Minibinder mutations at the surface of a LAGLIDADG domain protein

Target, a bacterial homing endonuclease LAGLIDADG domain-containing protein: MLADNLISKVDKNEYNLKLFCALLYWCEGSKGSNDVRFTNSDPLLIKTFINVFRKSFIIDENKFRILMHLHGYHDENTQKKFWSNITKIYNFQKTYHKLNSKKRIKEGYQGCITIKYYDVKVLKELKAIYSSFCGNLGAW

Starting design, a 65-residue minibinder: GSSSSSLNLFIMLMQLAELILKNGRKKSARKLYEPLKKAYEKVDPNEEVAEMYRYMAEKLKKAMQ

Structure prediction before any mutation:
Amino acid sequence: MLADNLISKVDKNEYNLKLFCALLYWCEGSKGSNDVRFTNSDPLLIKTFINVFRKSFIIDENKFRILMHLHGYHDENTQKKFWSNITKIYNFQKTYHKLNSKKRIKEGYQGCITIKYYDVKVLKELKAIYSSFCGNLGAW
Amino acid sequence: GSSSSSLNLFIMLMQLAELILKNGRKKSARKLYEPLKKAYEKVDPNEEVAEMYRYMAEKLKKAMQ
Repeated sequence: MLADNLISKVDKNEYNLKLFCALLYWCEGSKGSNDVRFTNSDPLLIKTFINVFRKSFIIDENKFRILMHLHGYHDENTQKKFWSNITKIYNFQKTYHKLNSKKRIKEGYQGCITIKYYDVKVLKELKAIYSSFCGNLGAW
Repeated sequence: GSSSSSLNLFIMLMQLAELILKNGRKKSARKLYEPLKKAYEKVDPNEEVAEMYRYMAEKLKKAMQ
């Protein structure tokens, strides 16, 4: 309740959403790619990223791809449905199944995905935003 | 900036930190400690904000260990 009261006071305009998206990407996004790539196995983190990302930029949905890394016990079609429901992205690249059974997988694990967005200008904008934020941290 | 810009940034960083920590991303959470501290230093004194900051700062400090 205390946090909810303060959160309701935050202005969620386009600038604030872009900053949030860029800082989330700074924390968890791919830094070495030539496109936007967000890799995670946590459905909440994936959902948060894609929702904020769509609100932060002008999106061409045809530029989205999902790459899945699944364990051998996962059914590919089941996991496609799961991740499409969360992301509303339906264009999947080759799915990779782990051939190594050494890793213990907990109940509820849904695989790991990379959301890719093939747009170098958007990637450069994300990087510019969080770099500017980090460089000006003491000034604001 | 608006008179609420410092508070908006602080709240946004609080939301991001909570998200990252709830997902067990301790290494990523470490990045947020200094930004959150500096954002808090710019907010007008307020008991509610101070309680929120203390809570999150303690969680972030634990993640840095």

The site is mostly helical. Target F20, L23, L24, L44, L45, F133 and L137 offer hydrophobic surface, while target E28 and D42 add negative charge. The binder meets it mainly through the first two of its three helices.

None of these binders has been made or tested, and all structures and outcomes are computed. Each variant is built from the current lead and compared with it, beginning with the starting design.

Problem 1. Binder L16, in helix 1, rests against target F20, L23 and L24. What does L16F do? Solution. The variant comes out far behind in the prediction. No reliable bound arrangement emerges, perhaps because the aromatic ring is too bulky for this space.

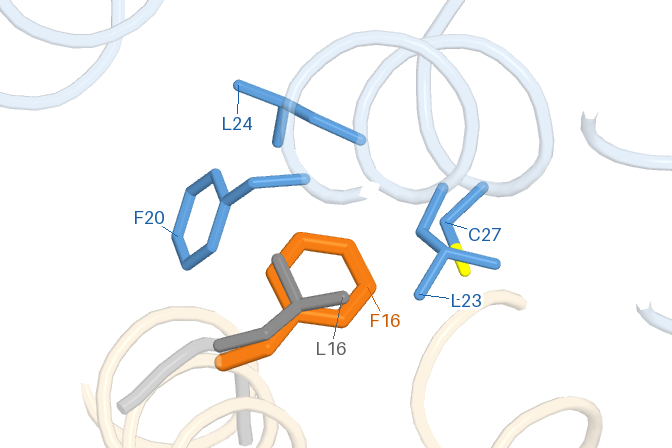
L16F is shown with the old side chain gray, the new one orange, and target F20, L23, L24 and C27 blue. Only one of the repeated predictions is pictured each time, with dashes for its possible hydrogen bonds; the discussion ignores those that don't recur across predictions.

Problem 2. Binder I20, in helix 1, lies against target E28. How does I20K fare? Solution. The modelled interaction gets much weaker, and the binder's placement becomes uncertain. Lysine could in principle pair with glutamate, but partly burying its charge may cost more than pairing returns.

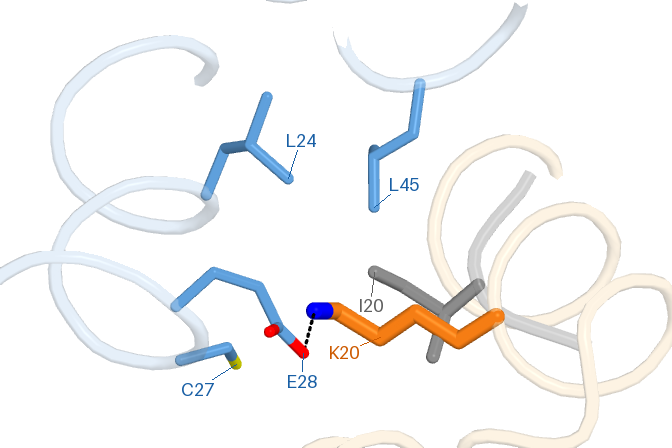
I20K is shown with target L24, C27, E28 and L45.

Problem 3. L16Q puts an amide where the binder's leucine meets target F20, L23 and L24. What follows? Solution. This variant falls far behind in the prediction. It has no convincing docked position, plausibly because a polar group gives up water here without finding hydrogen-bond partners.

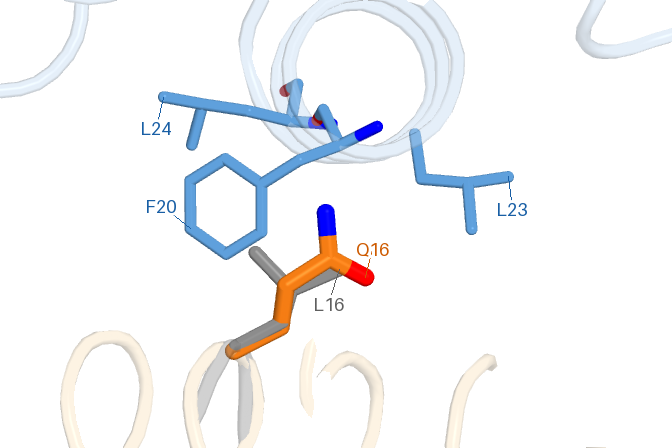
L16Q is laid onto the earlier design's pose beside target F20, L23 and L24.

Problem 4. Binder R25, in the loop after helix 1, leans on target E28 and forms a salt bridge with it. What does R25N change? Solution. The prediction is about level, so the lead stays. Asparagine only grazes target E28. Binder I20 gains target C27, while binder L13 and N23 lose target F133 and D42, respectively. The salt bridge appears dispensable in this setting.

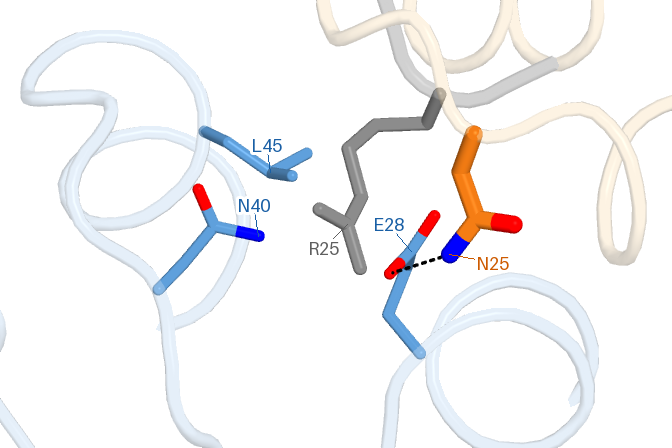
R25N appears with target E28, N40 and L45.

Problem 5. Binder K22, in helix 1, just brushes target L44. What happens when K22E reverses its charge? Solution. The modelled interaction is essentially unchanged, and the mutation is not kept. Glutamate makes no lasting target contact, though binder K38 gains target W140. The lysine probably contributes little.

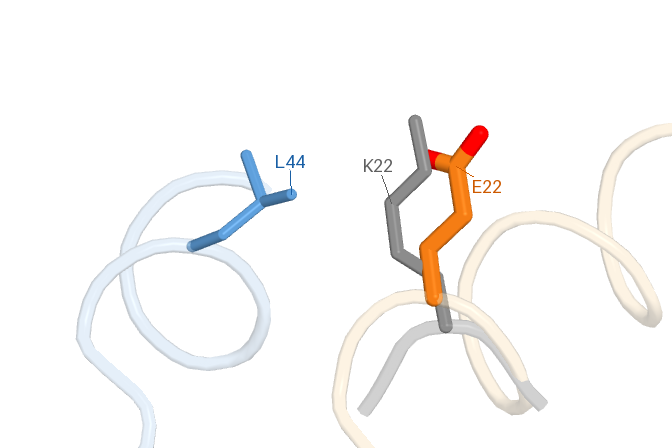
K22E appears beside target L44.

Problem 6. L16N offers target F20, L23 and L24 a polar side chain close to the original leucine in size. How does it compare? Solution. The modelled interaction becomes far weaker, with no dependable pose. Similar size apparently cannot replace hydrophobic character.

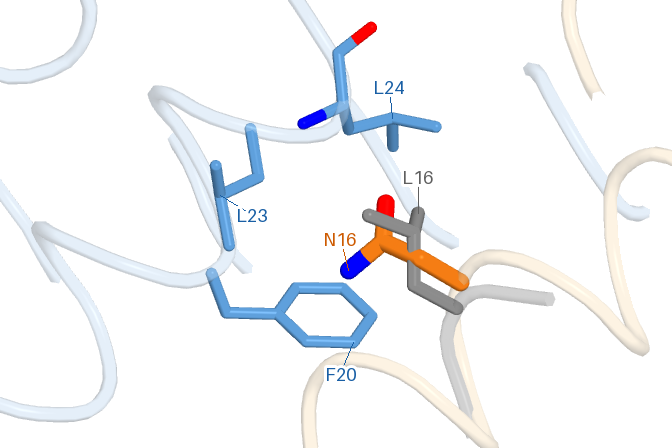
L16N is drawn with target F20, L23 and L24.

Problem 7. Binder L19, in helix 1, sits against target L44, L45 and T48. What comes of L19Y? Solution. It comes out behind in the prediction. Tyrosine contacts target L44 and L45 and hydrogen-bonds to their backbone, but no longer packs against target T48. The new bonds seem not to repay a poorer fit.

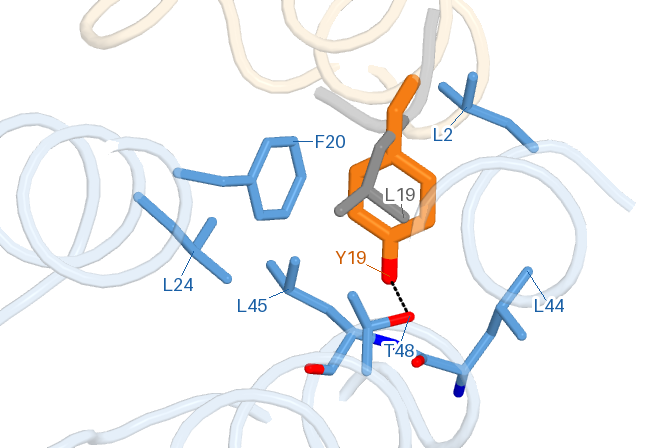
L19Y is shown among target F20, L24, L44, L45 and T48.

Problem 8. L19V shortens the same binder side chain facing target L44, L45 and T48. What is the effect? Solution. The modelled interaction weakens. Valine only skims target F20, L45 and T48, which suggests that it lacks the reach to fill this patch.

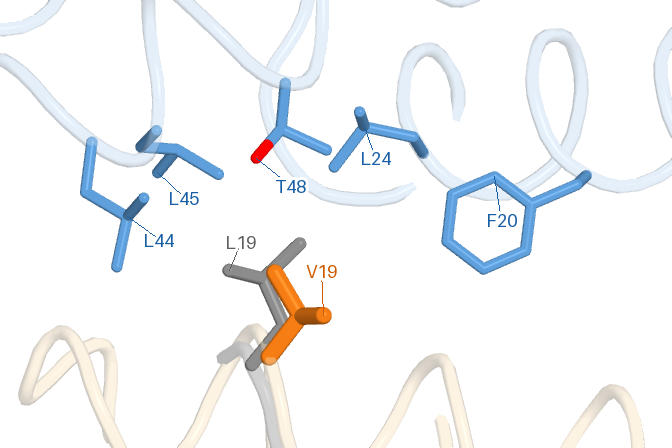
L19V is shown among target F20, L24, L44, L45 and T48.

Problem 9. K22R keeps the charge of the binder lysine that grazes target L44. How does it fare? Solution. It comes out far ahead in the prediction and becomes the current lead. Arginine forms a salt bridge with target D42 and lies along target L44 and L45, while binder L19 gains target L24. Binder N23, R25 and S28 lose packing against target D42, E28 and C27, respectively. Arginine's reach and broad charged tip probably allow pairing and packing that neither lysine nor glutamate achieves.

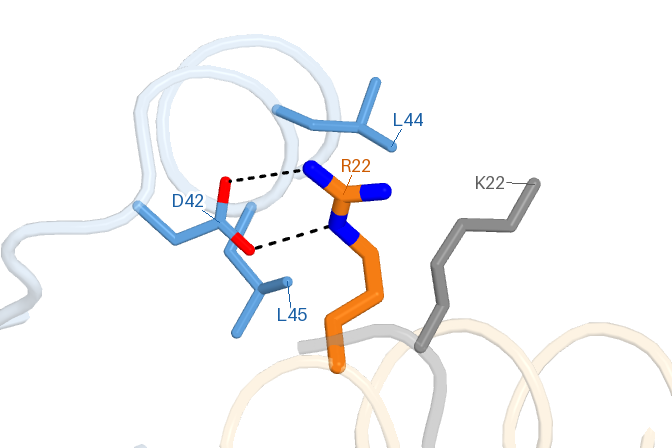
K22R is drawn with target D42, L44 and L45.

Problem 10. In the lead carrying K22R, binder I20 touches target C27. What does I20K do here? Solution. The variant lands far behind in the prediction and cannot be placed reliably. Seen in both backgrounds, this suggests that the position needs a nonpolar side chain.

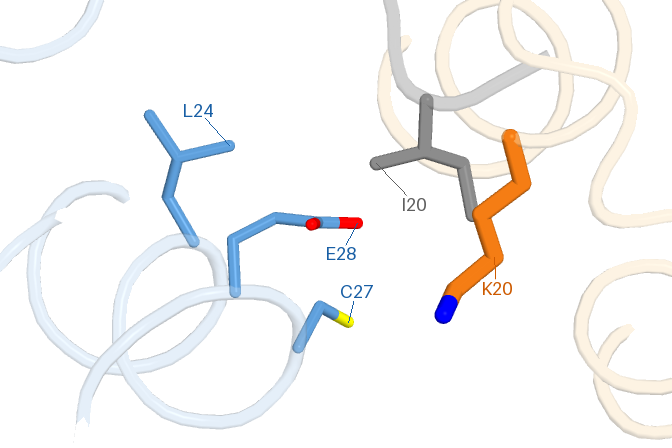
I20K appears with target L24, C27 and E28.

Problem 11. Binder M56, in helix 3, has no persistent target contact. What follows from M56I? Solution. The modelled interaction gets stronger, and M56I joins K22R in the current lead. Isoleucine has no persistent target contact either, so contacts do not explain the gain. An effect on the binder's own packing is possible.

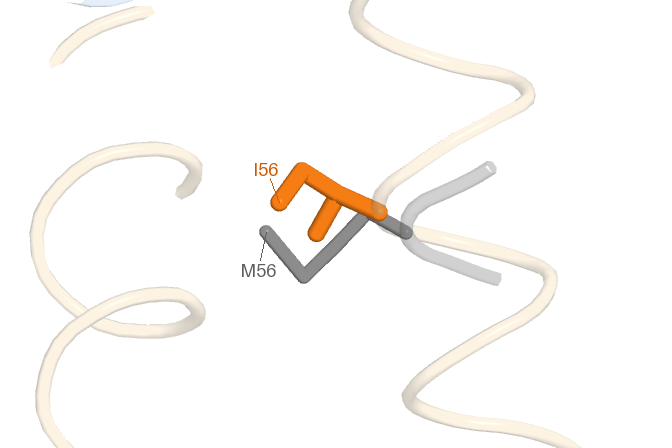
M56I is shown with no target residue near enough to draw.

Problem 12. Binder Q15, in helix 1, now lightly touches target F20. How does Q15T compare? Solution. It comes out far behind in the prediction. Threonine nestles against target A3, I7 and F20, binder L9 gains target F133, and binder M12 gains target V10 and N16. However, binder L16, L19 and R22 lose target F20, L24 and L45, respectively. The helix may shift, trading central contacts for less useful ones.

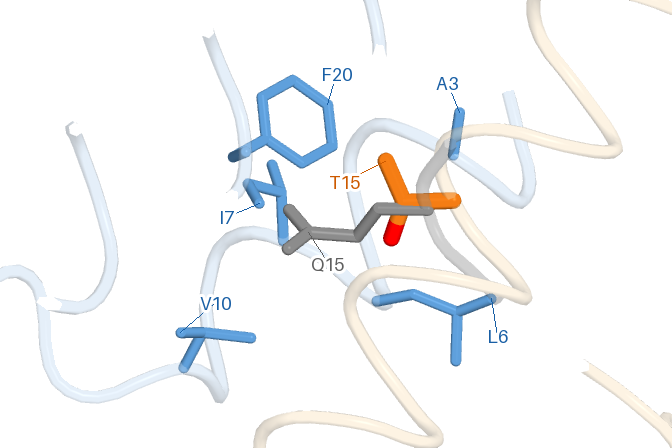
Q15T is drawn with target A3, L6, I7, V10 and F20.

Problem 13. Binder L16 still meets target F20, L23 and L24. What does L16F do alongside K22R and M56I? Solution. The modelled interaction is again much weaker, and no trustworthy complex emerges. The retained mutations apparently make no room for the ring.

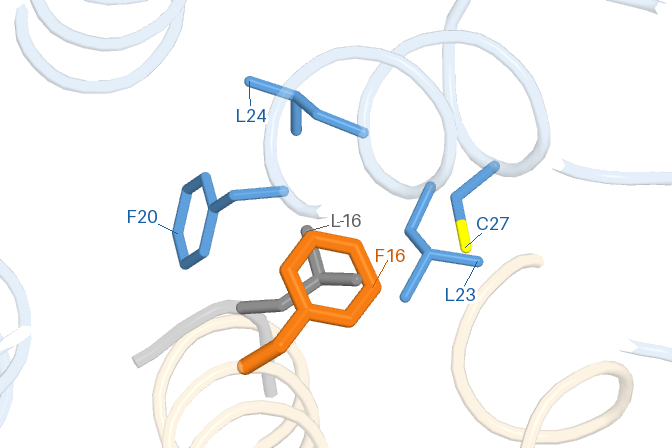
L16F appears with target F20, L23, L24 and C27.

Problem 14. Binder S28, in helix 2, hydrogen-bonds to target E28 and the backbone of target C27. What is the effect of S28V? Solution. The prediction puts it far behind. Valine touches target C27, but the hydrogen bonds vanish, and binder L19 and R22 lose target L24 and L45, respectively. The serine hydroxyl likely helps hold the binder in register.

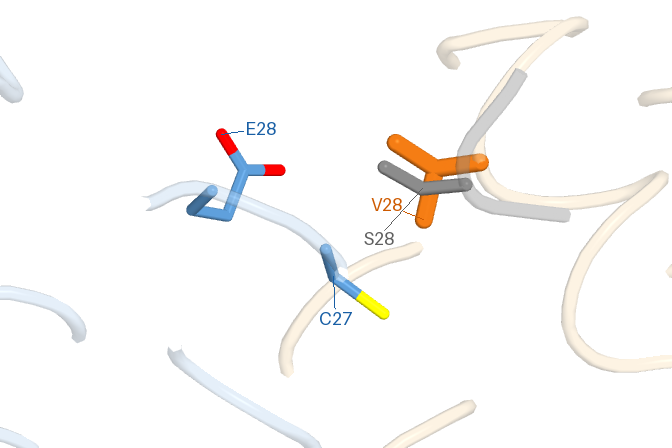
S28V is shown beside target C27 and E28.

Problem 15. Binder N8, in helix 1, makes glancing contact with target D11 and N16. How does N8V fare? Solution. The modelled interaction gets weaker. Valine brushes target V10 and N16, and binder L9 and M12 gain target F133 and N16, respectively. Binder N23 loses its hydrogen bond to target E28, which may outweigh those gains.

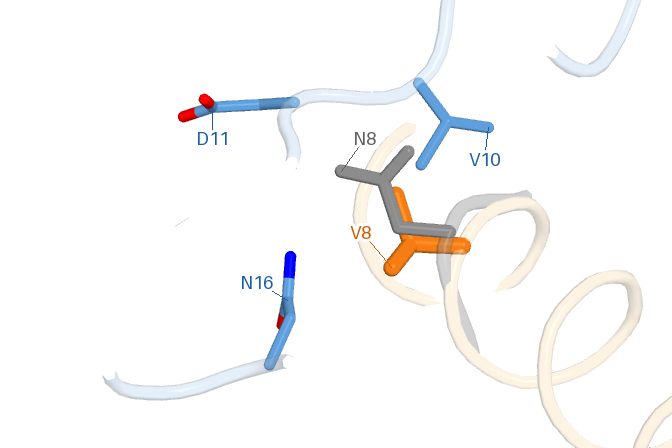
N8V is drawn with target V10, D11 and N16.

Problem 16. L16I swaps the binder leucine against target F20, L23 and L24 for its isomer. What results? Solution. The variant falls behind in the prediction. Isoleucine keeps those partners, and binder L9, M12 and Q15 gain contacts, but binder L19, I20 and R22 lose target L24, C27 and L45, respectively. Branching nearer the backbone may tilt the helix.

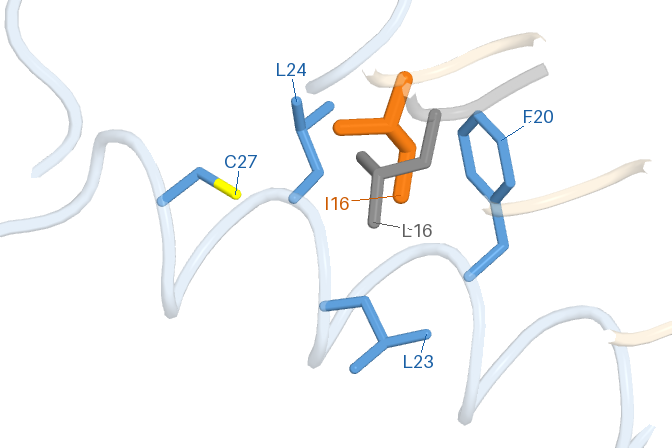
L16I appears with target F20, L23, L24 and C27.

Problem 17. Binder M14 lies in helix 1 without a stable target contact. What does M14L do? Solution. It comes out roughly even in the prediction and is not kept. Leucine also fails to engage the target, which probably explains the tolerance.

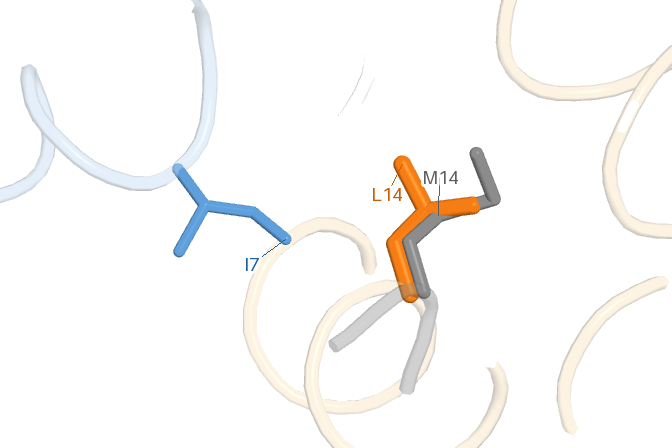
M14L is shown with target I7.

Problem 18. Binder S2, in the N-terminal loop, has no regular partner on the target. What does S2R change? Solution. The modelled interaction stays about the same, and the lead stands. Arginine finds no partner either, so its charge is presumably too remote to matter.

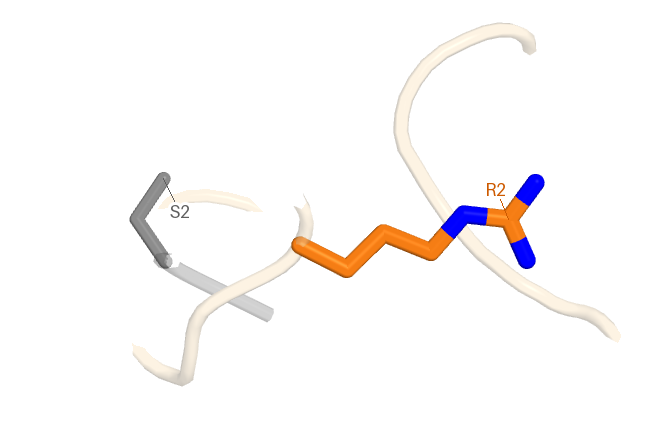
S2R is shown with the old binder laid onto the new pose and no target residue near enough to draw.

The best design carries K22R and M56I. It comes out far ahead of the start in the prediction, and its interface is modelled with confidence.

Final sequence: GSSSSSLNLFIMLMQLAELILRNGRKKSARKLYEPLKKAYEKVDPNEEVAEMYRYIAEKLKKAMQ

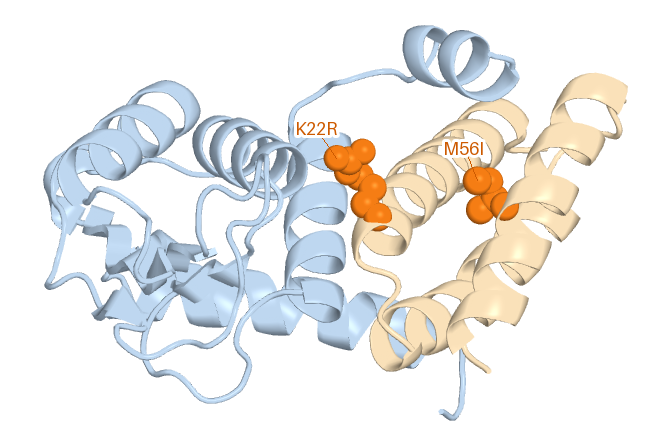
The whole final complex shows the target in pale blue, the binder in pale orange, and the side chains changed by K22R and M56I as orange spheres.

For this target, the predictions favor a closely fitted hydrophobic face on binder helix 1. That means leucine at 16 against target F20, L23 and L24, leucine at 19 against target L24, L44, L45 and T48, and isoleucine at 20 against target C27. Beside this face they favor arginine at binder position 22, paired with target D42, and serine at binder position 28, hydrogen-bonded to target C27 and E28. Away from the interface, isoleucine is preferred to methionine at binder position 56.

Binder M12, L13, K31, L32, P35 and K38 also contact the target, but no variant probes their preferences. Binder N23 and R25 add polar contacts with target E28, although the latter's salt bridge seems optional in the starting design.

On the binder, the predictions argue against aromatic, polar or beta-branched replacements at 16, tyrosine or valine at 19, lysine at 20, threonine at 15, and valine at 8 or 28. They favor preserving the fit around binder positions 16 to 28 over collecting extra contacts near the start of helix 1.